Engineer: The target is a chitinase from the NPAAA clade.

Target sequence: MRPQGNKPSSHNVITGGWTPSAADTNAGRLPGYDVITNIINGELECGRGPDSRVQSRIGFYQRYCQLLGVSPGNNLDCNNQAPF

Starting binder: SAREKALELATILSLGENATEDDKREAFEMVKEFLRENGVSTSGSFSELLKRAEKVAKEIVNS

Co-folded model of the target and the binder:
């Protein structure tokens, strides 16, 4: 699936291949798992404060990162991040 | 790099475990790309692709 508009691919986001634009930075969209949530369902889940769907997704991610021996990083939720 | 592959796989697995169809659809596209990058077949069901991705991860961990 090719990205559309200003929306990056999830692959590029999580592998470090995506460089945020000035608009992304101003919106709080920085590389990390938080932007994955925004790509999938940002209109409903991002920029709205804490959301149980977001936290559930993060919980699974943190568990798998621990199992694989890698840090999940700091950019995990999109609570204060503007949607794409 | 091993770290990037681990993060990508953690993302795939986290989305695949979530109940929503949007997450599963995203995980399916990501796992195909992951397997392609590792020279592994992308034919088959999502369940089959996940098994292959887990096998690749075990090889990374054991290397």
């Amino acid at each position: 699936m090719r990205p559309q508009g200003n929306k990056p691919s999830s692959h590029n986001v999580i592998t470090g291949g995506w460089t945020p634009s000035a608009a992304d930075t101003n919106a709080g969209r920085l590389p990390g798992y938080d932007v994955i949530t925004n790509i999938i369902n940002g209109e409903l889940e991002c920029g709205r404060g804490p959301d149980s769907r977001v936290q559930s997704r993060i919980g699974f991610y943190q568990r798998y990162c621990q199992l694989l021996g890698v840090s999940p990083g700091n950019n995990l939720d999109c609570n204060n991040q503007a949607p794409f | 790099s091993a770290r990037e592959k681990a993060l990508e796989l953690a993302t795939i697995l986290s989305l695949g475990e979530n109940a929503t169809e949007d997450d599963k659809r995203e995980a399916f596209e990501m796992v195909k790309e992951f397997l392609r990058e590792n020279g592994v077949s992308t034919s088959g069901s999502f369940s089959e692709l996940l098994k292959r991705a887990e096998k690749v991860a075990k090889e990374i961990v054991n290397s």

Analyst: Every structure and binding outcome here is a prediction from modeling, not a measurement.

Engineer: Would Leu13Tyr, Glu17Arg and Glu26Asp in the binder change how it binds?

Analyst: Yes, it is predicted to bind far more weakly. Tyr13 still lies against target Tyr64, but Arg17 loses glutamate's hydrogen bond to that tyrosine. The shorter Asp26 gives up both a hydrogen bond to target Ser10 and packing on Ile40. Either loss could matter, and the start remains the working design.

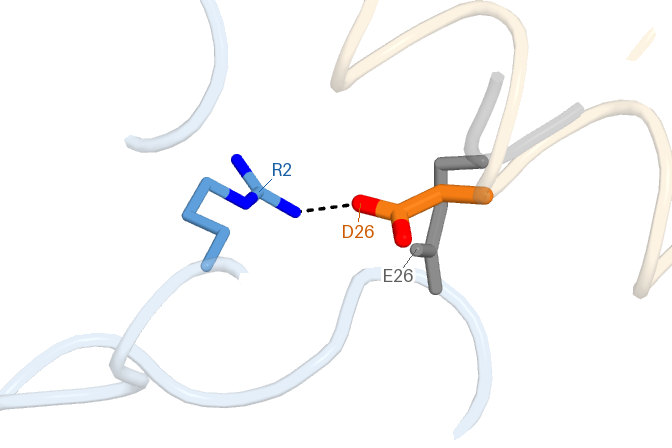
Glu26Asp near target Arg2, with the old binder laid onto the new pose, the old side chain gray, the new one orange and target residues blue. In every panel, a dashed line is a polar contact in that particular model; a bond that most other predictions lack is treated as absent in the text.

Engineer: Are Asp23Ser and Met30Leu harmful or helpful to the complex?

Analyst: Harmful, by prediction. Asp23, in the binder's second helix, forms a salt bridge with target Arg57, which neutral serine cannot. Leu30 keeps contact with target Ser10 and adds His11, so the lost charge pair is the likelier cause.

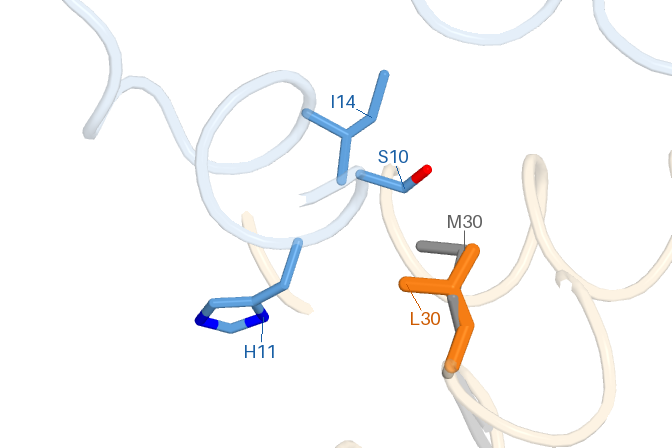
Met30Leu with target Ser10, His11 and Ile14.

Engineer: Weaker or stronger with Leu13Val and Ser14Ala?

Analyst: Much weaker, in the model. Both sit in the binder's first helix. Val13 still meets target Tyr64, and Ala14 still meets target Phe60 and Tyr61, but without a hydroxyl it cannot hydrogen-bond to target Tyr33. Valine also suits helices poorly, which may contribute.

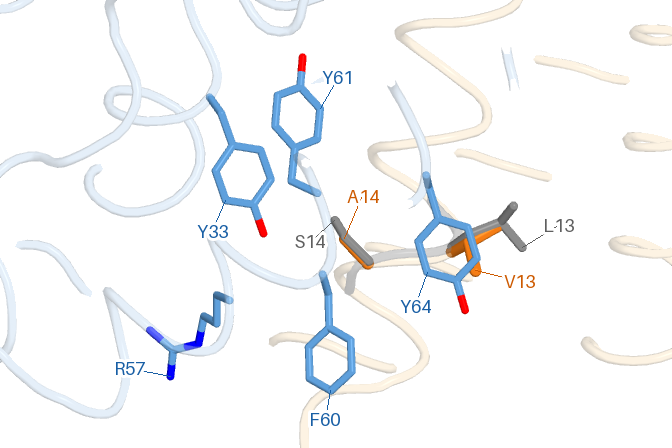
Ser14Ala and Leu13Val with target Tyr33, Phe60, Tyr61 and Tyr64.

Engineer: Would Arg3Gln with Leu15Arg make a difference?

Analyst: Yes, predicted binding is far weaker, and the binder cannot be placed reliably. Arg3 only grazes the target, whereas Leu15 nestles against target Ile36, Ile40 and Arg57. A positive charge among greasy side chains and beside another arginine is the likely problem.

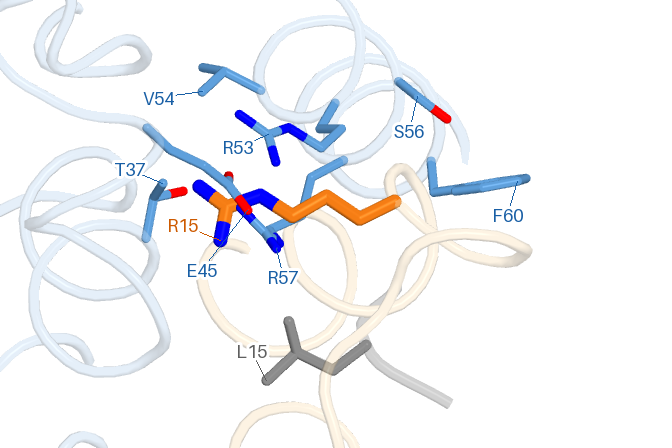
Leu15Arg, laid onto the earlier design's pose, near target Arg53, Arg57 and Phe60.

Engineer: Do Ala10Leu and Glu26Asn hurt or help?

Analyst: They are predicted to hurt badly, again leaving no trustworthy arrangement. Binder Ala10 fits against target Tyr61, Tyr64 and Cys65, where leucine may be too bulky. Asn26 may also be too short to replace glutamate's contacts.

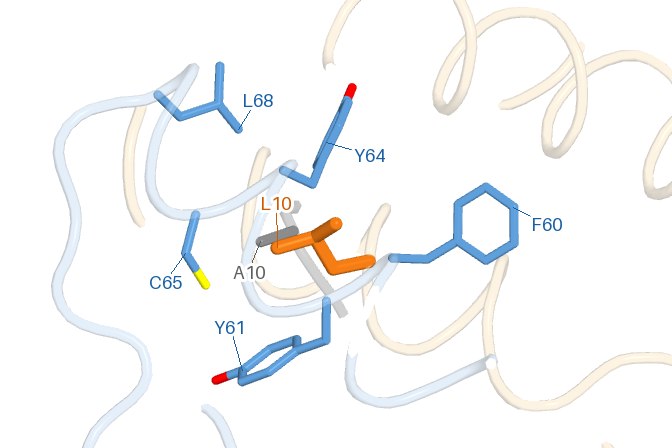
Ala10Leu with target Tyr61, Tyr64 and Cys65.

Engineer: Is the binder weaker or stronger with Asn18Leu and Glu26Leu?

Analyst: Neither, by prediction, so the working design stays. In the binder's loop, Leu18 packs against target Arg57 and Phe60, which asparagine only brushes. Leu26 keeps touching target Ser10 and Ile40 but loses the hydrogen bond. Gain and loss may cancel.

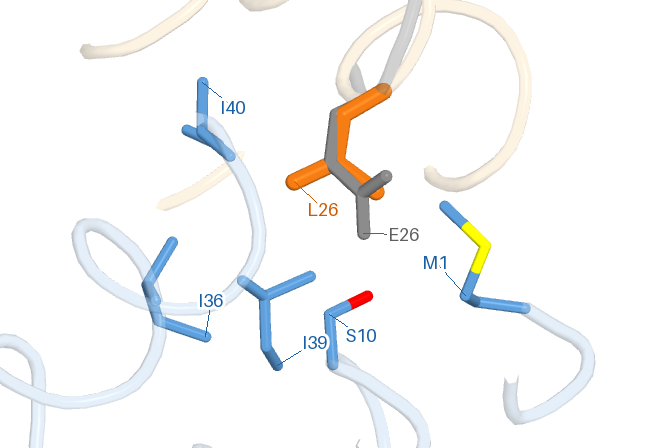
Glu26Leu with target Ser10, Ile36 and Ile40.

Engineer: Would Leu13Ala with Ser14Ala alter binding?

Analyst: Yes, it is expected to weaken. Ala13 offers target Tyr64 less surface, and the hydrogen bond to target Tyr33 disappears again. The drop is smaller than with Leu13Val and Ser14Ala, so in this pairing alanine is tolerated better than valine, perhaps because it favors a helix.

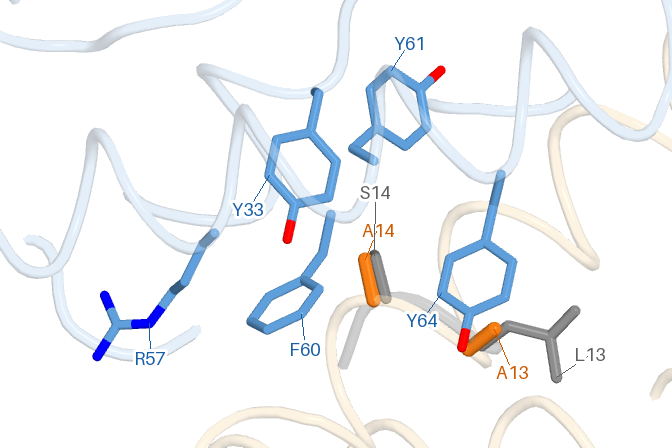
Ser14Ala and Leu13Ala with target Tyr33, Phe60, Tyr61 and Tyr64.

Engineer: Harmful or helpful: Ala6Trp, Glu8Arg and Glu33Ser?

Analyst: Harmful, as modeled. Trp6 adds target Leu68 to its Val70 contact. Arg8 still hydrogen-bonds to target His11 but leaves Ile14 and Thr15, while Ser33 loses touch with His11. Farther along, binder Glu17 loses its hydrogen bond to target Tyr64, suggesting that the larger side chains disturb how the helix sits.

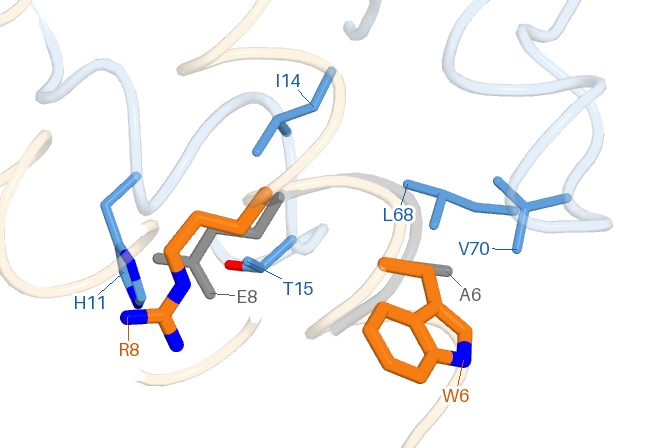
Glu8Arg and Ala6Trp with target His11, Ile14, Thr15, Leu68 and Val70.

Engineer: Weaker or stronger with Glu17Gln and Glu37Asp?

Analyst: Stronger, by prediction, and this becomes the working design. Gln17 preserves the packing on target Phe60 and Tyr64 and the hydrogen bond to Tyr64, while Asp37 loses its bond to target His11. The contacts don't explain the gain, though a neutral amide may be easier to bury against aromatic rings.

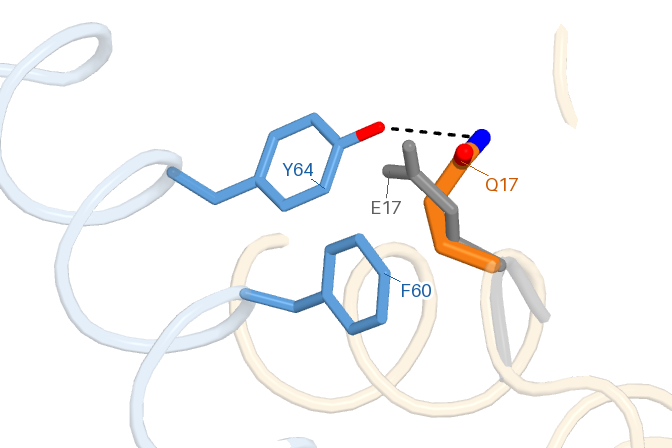
Glu17Gln with target Phe60 and Tyr64.

Engineer: Would Leu15Glu and Glu29Ile change anything?

Analyst: Yes, computed binding is far weaker. Binder position 29 makes no lasting contact either way. Glu15 stays on target Ile40 and hydrogen-bonds to target Tyr33, but leaves Arg57, and binder Ser14 loses its own bond to that tyrosine. Burying a charge in leucine's place probably costs more than it returns.

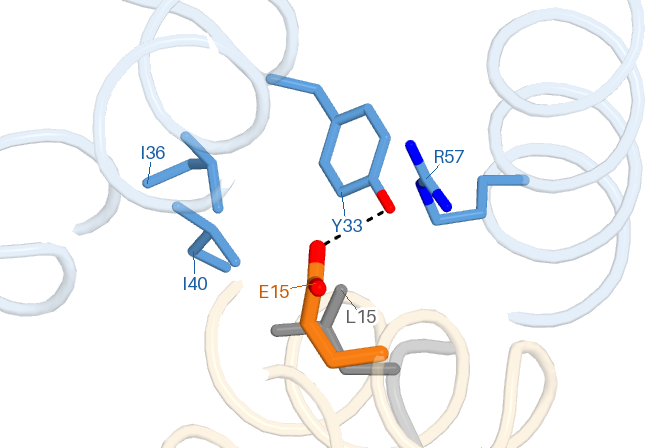
Leu15Glu with target Tyr33, Ile36, Ile40 and Arg57.

Engineer: Are Arg3Ser, Leu15Ile and Asn18Arg harmful or helpful?

Analyst: The prediction is harmful. Position 3 stays marginal. Ile15 packs against target Ile36 and Ile40 but loses Arg57. Arg18 gains a hydrogen bond to the backbone of target Arg53, yet brings its positive charge close to Arg57. Repulsion or the altered shape at 15 could be responsible.

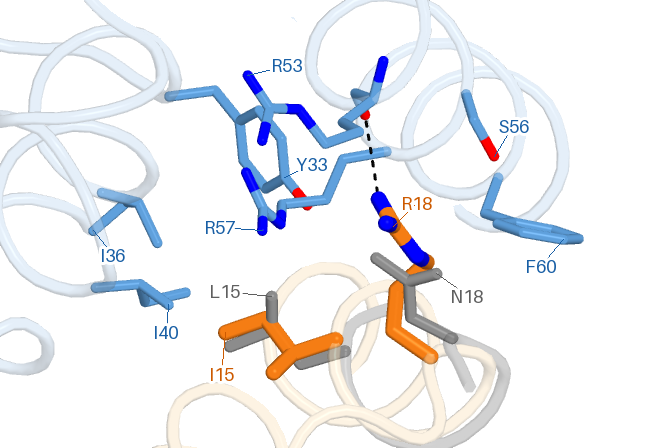
Leu15Ile and Asn18Arg with target Ile36, Ile40, Arg53 and Arg57.

Engineer: Weaker or stronger with Leu13Arg, Asp22Tyr and Val61Asp?

Analyst: Far weaker, in the model. Arg13 still touches target Tyr64, Tyr22 gains packing on target Ile40, and Asp61, in the third helix, loses a faint contact with target Leu68. These changes hardly explain the drop, but charging two hydrophobic positions may be costly.

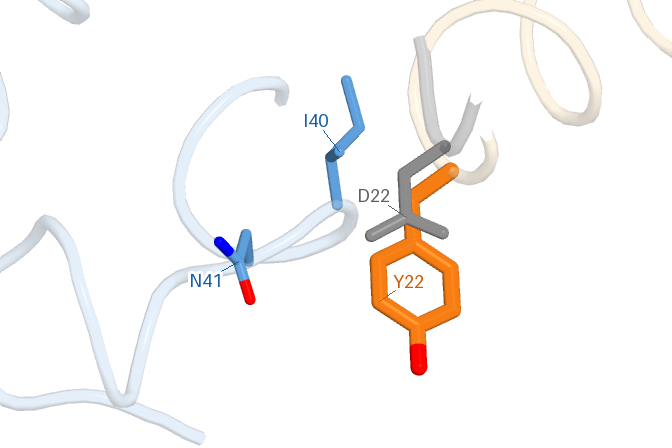
Asp22Tyr with target Ile40 and Asn41.

Engineer: Would the binder behave differently with Glu4Leu, Leu15Ala and Gln17Ser?

Analyst: Yes, it is predicted to bind far more weakly. Leu4 gains packing on target Thr15, but Ala15 scarcely reaches target Ile40 and loses Arg57. Ser17 keeps the hydrogen bond to target Tyr64 without packing against it. The smaller side chains probably leave the interface underfilled.

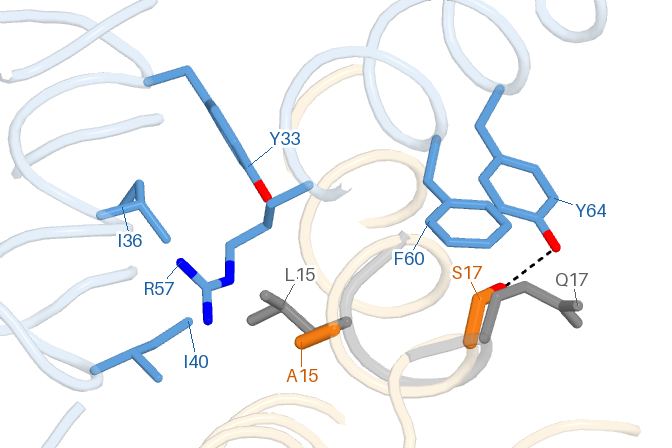
Gln17Ser and Leu15Ala with target Ile40, Arg57, Phe60 and Tyr64.

Engineer: Do Glu4His and Asn18Met harm or help?

Analyst: They help, by prediction, and both enter the working design. Glu4 only skims target Thr15, whereas His4 packs on it and hydrogen-bonds to its backbone. Flexible, uncharged Met18 spreads across target Arg53, Ser56, Arg57 and Phe60, a patch asparagine hardly engages. Binder Ile60 and Val61 also settle against target Leu68 and Leu67. Either substitution could drive the gain.

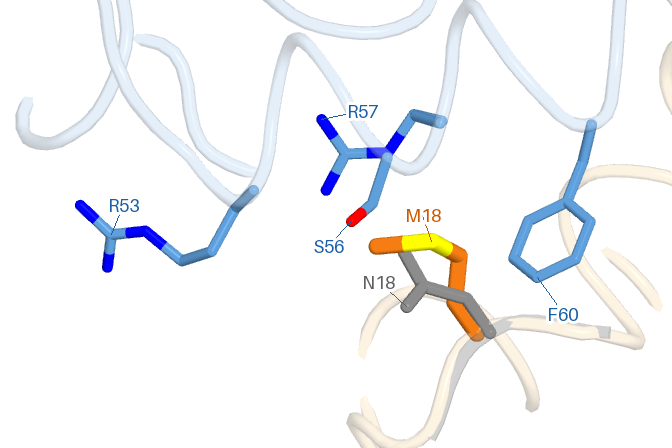
Asn18Met with target Arg53, Ser56, Arg57 and Phe60.

Engineer: Weaker or stronger with Thr11Ala, Asp22Asn and Asp23Ser?

Analyst: Much weaker, as computed. Ala11 keeps target Tyr33 but trades Ile36 for Tyr61. Asn22 gains a hydrogen bond to the backbone of target Ile40, while Ser23 reduces the salt bridge with target Arg57 to a hydrogen bond. The third helix's contacts also fall away. This second setback involving Asp23Ser suggests that the charge matters.

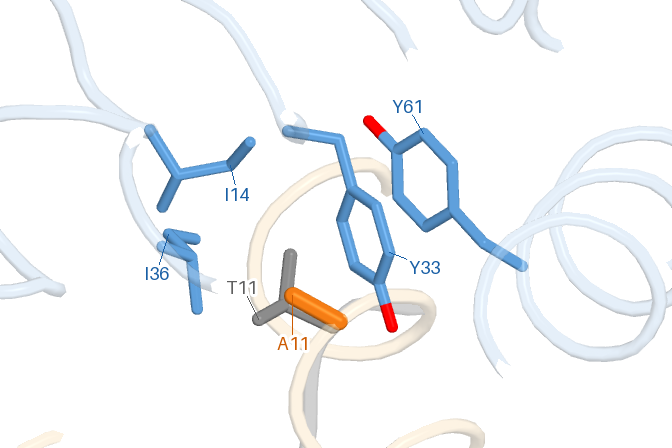
Thr11Ala with target Tyr33, Ile36 and Tyr61.

Engineer: Would Thr11Leu, Leu13Ala and Val61Ile affect binding?

Analyst: Yes, the model has it weaker. Leu11 adds target Ile14 to threonine's partners, but Ala13 presents less surface to target Tyr64. Ile61 loses target Leu67 and only grazes Leu68, which binder Ala6 and Ile60 also leave. Those losses seem to outweigh the addition.

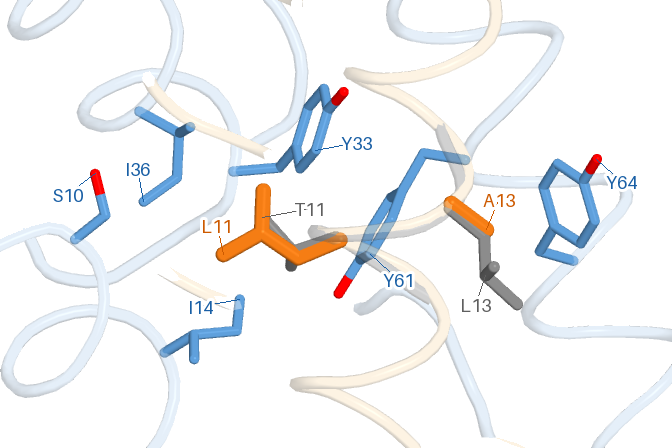
Thr11Leu and Leu13Ala with target Ile14, Tyr33, Ile36 and Tyr64.

Engineer: Are Glu8Asp, Asp22Asn and Glu33Asp harmful or helpful?

Analyst: Helpful, by prediction, and all three join the working design. Asp8 keeps the hydrogen bond to target His11 but releases Ile14 and Thr15, while binder Leu7 picks up Ile14. Asn22 again bonds to the backbone of target Ile40, using an amide donor that aspartate lacks. Asp33 sheds only a faint contact. The new bond may help, though it did not rescue the earlier combination.

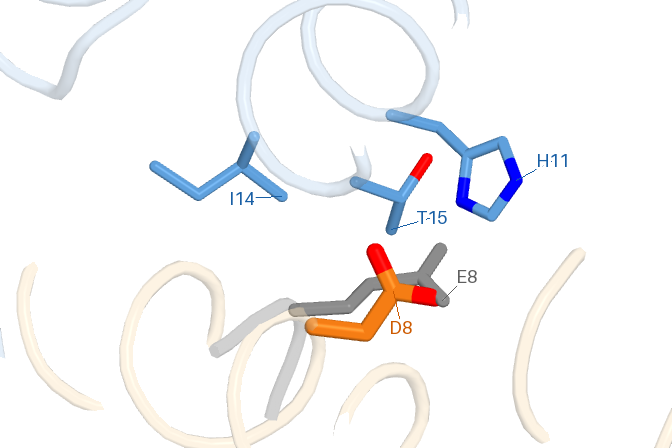
Glu8Asp with target His11, Ile14 and Thr15.

Engineer: Weaker or stronger with Leu13Glu and Ala57His?

Analyst: Predicted to be far weaker. Glu13 swaps packing on target Tyr64 for a hydrogen bond to it and contact with Phe60. Ala57 only brushes target Leu68, while His57 packs on and bonds to Tyr64. But the binder shifts, and its His4 loses target Thr15. The new polar contacts apparently cannot replace the original fit.

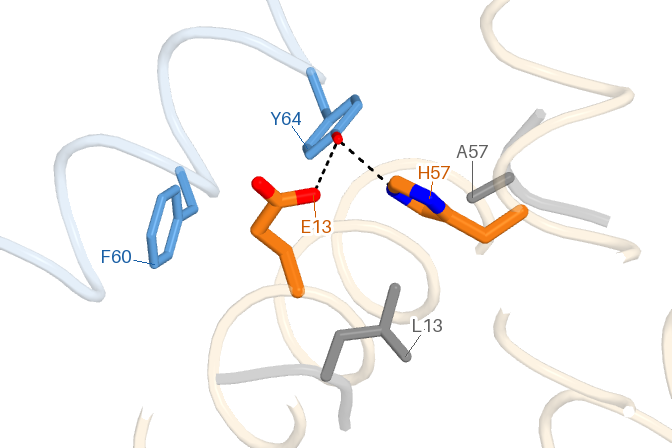
Leu13Glu and Ala57His near target Phe60 and Tyr64, with the old binder laid onto the new pose.

Engineer: Would Arg3Met, Asn22Met and Ala57Gln leave binding any different?

Analyst: Yes, weaker in the prediction. Positions 3 and 57 remain peripheral. Met22 packs against target Ile40 and Asn41 but forfeits the backbone hydrogen bond, and binder Leu7, Met18 and Ile60 lose some packing. That fits a useful role for Asn22 without proving it.

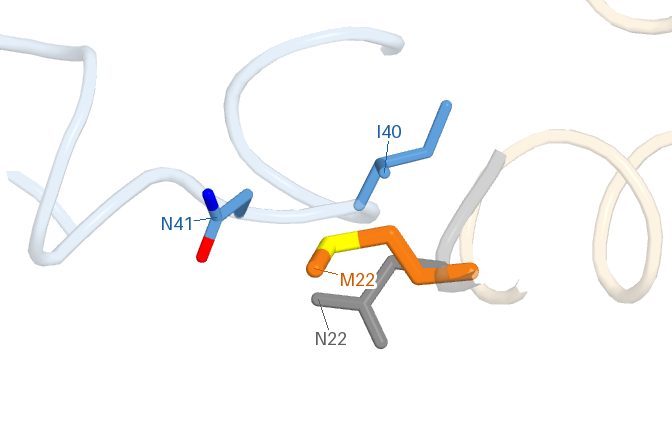
Asn22Met with target Ile40 and Asn41.

Engineer: Which design is best overall?

Analyst: The working design carrying Glu4His, Glu8Asp, Glu17Gln, Asn18Met, Asp22Asn, Glu33Asp and Glu37Asp. It is predicted to bind far more strongly than the start, with a confidently modeled interface.

Its sequence: SARHKALDLATILSLGQMATENDKREAFEMVKDFLRDNGVSTSGSFSELLKRAEKVAKEIVNS

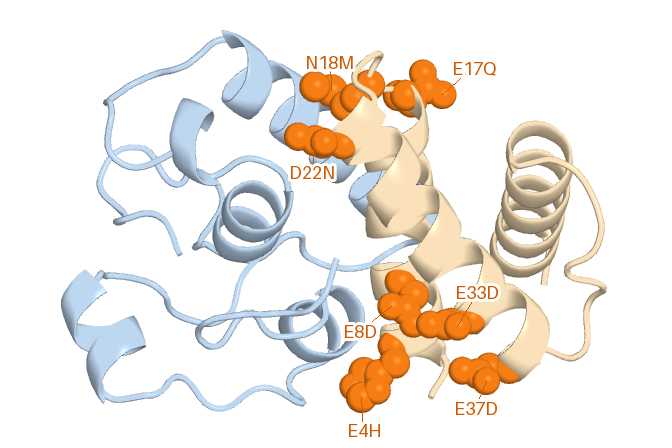
The whole final complex, with the target pale blue, the binder pale orange and side chains that differ from the start as orange spheres.

Engineer: What does this target want from a binder?

Analyst: Substitutions always come in groups here, so individual preferences are inferences. The predictions favor a first helix fitted closely to the target's aromatic and greasy surface: small Ala10 against target Tyr61, Tyr64 and Cys65, Leu13 on target Tyr64, and Leu15 against target Ile36, Ile40 and Arg57. Ser14 supplies a hydroxyl for target Tyr33, and Gln17 an amide for target Tyr64.

Around that core, they favor long, uncharged Met18 over target Arg57 and Phe60, negative Asp23 paired with Arg57, and enough length at position 26 to reach target Ser10 and Ile40. Binder His4, Asp8 and Asn22 provide hydrogen bonds to the target's Thr15 backbone, His11 and Ile40 backbone, respectively, while the third helix rests on target Leu67 and Leu68.

They disfavor charging or shrinking binder positions 13 and 15, enlarging 10, removing the hydroxyl at 14 or the charge at 23, and placing arginine beside target Arg57. Added contacts seldom appear to make up for disturbing that fit.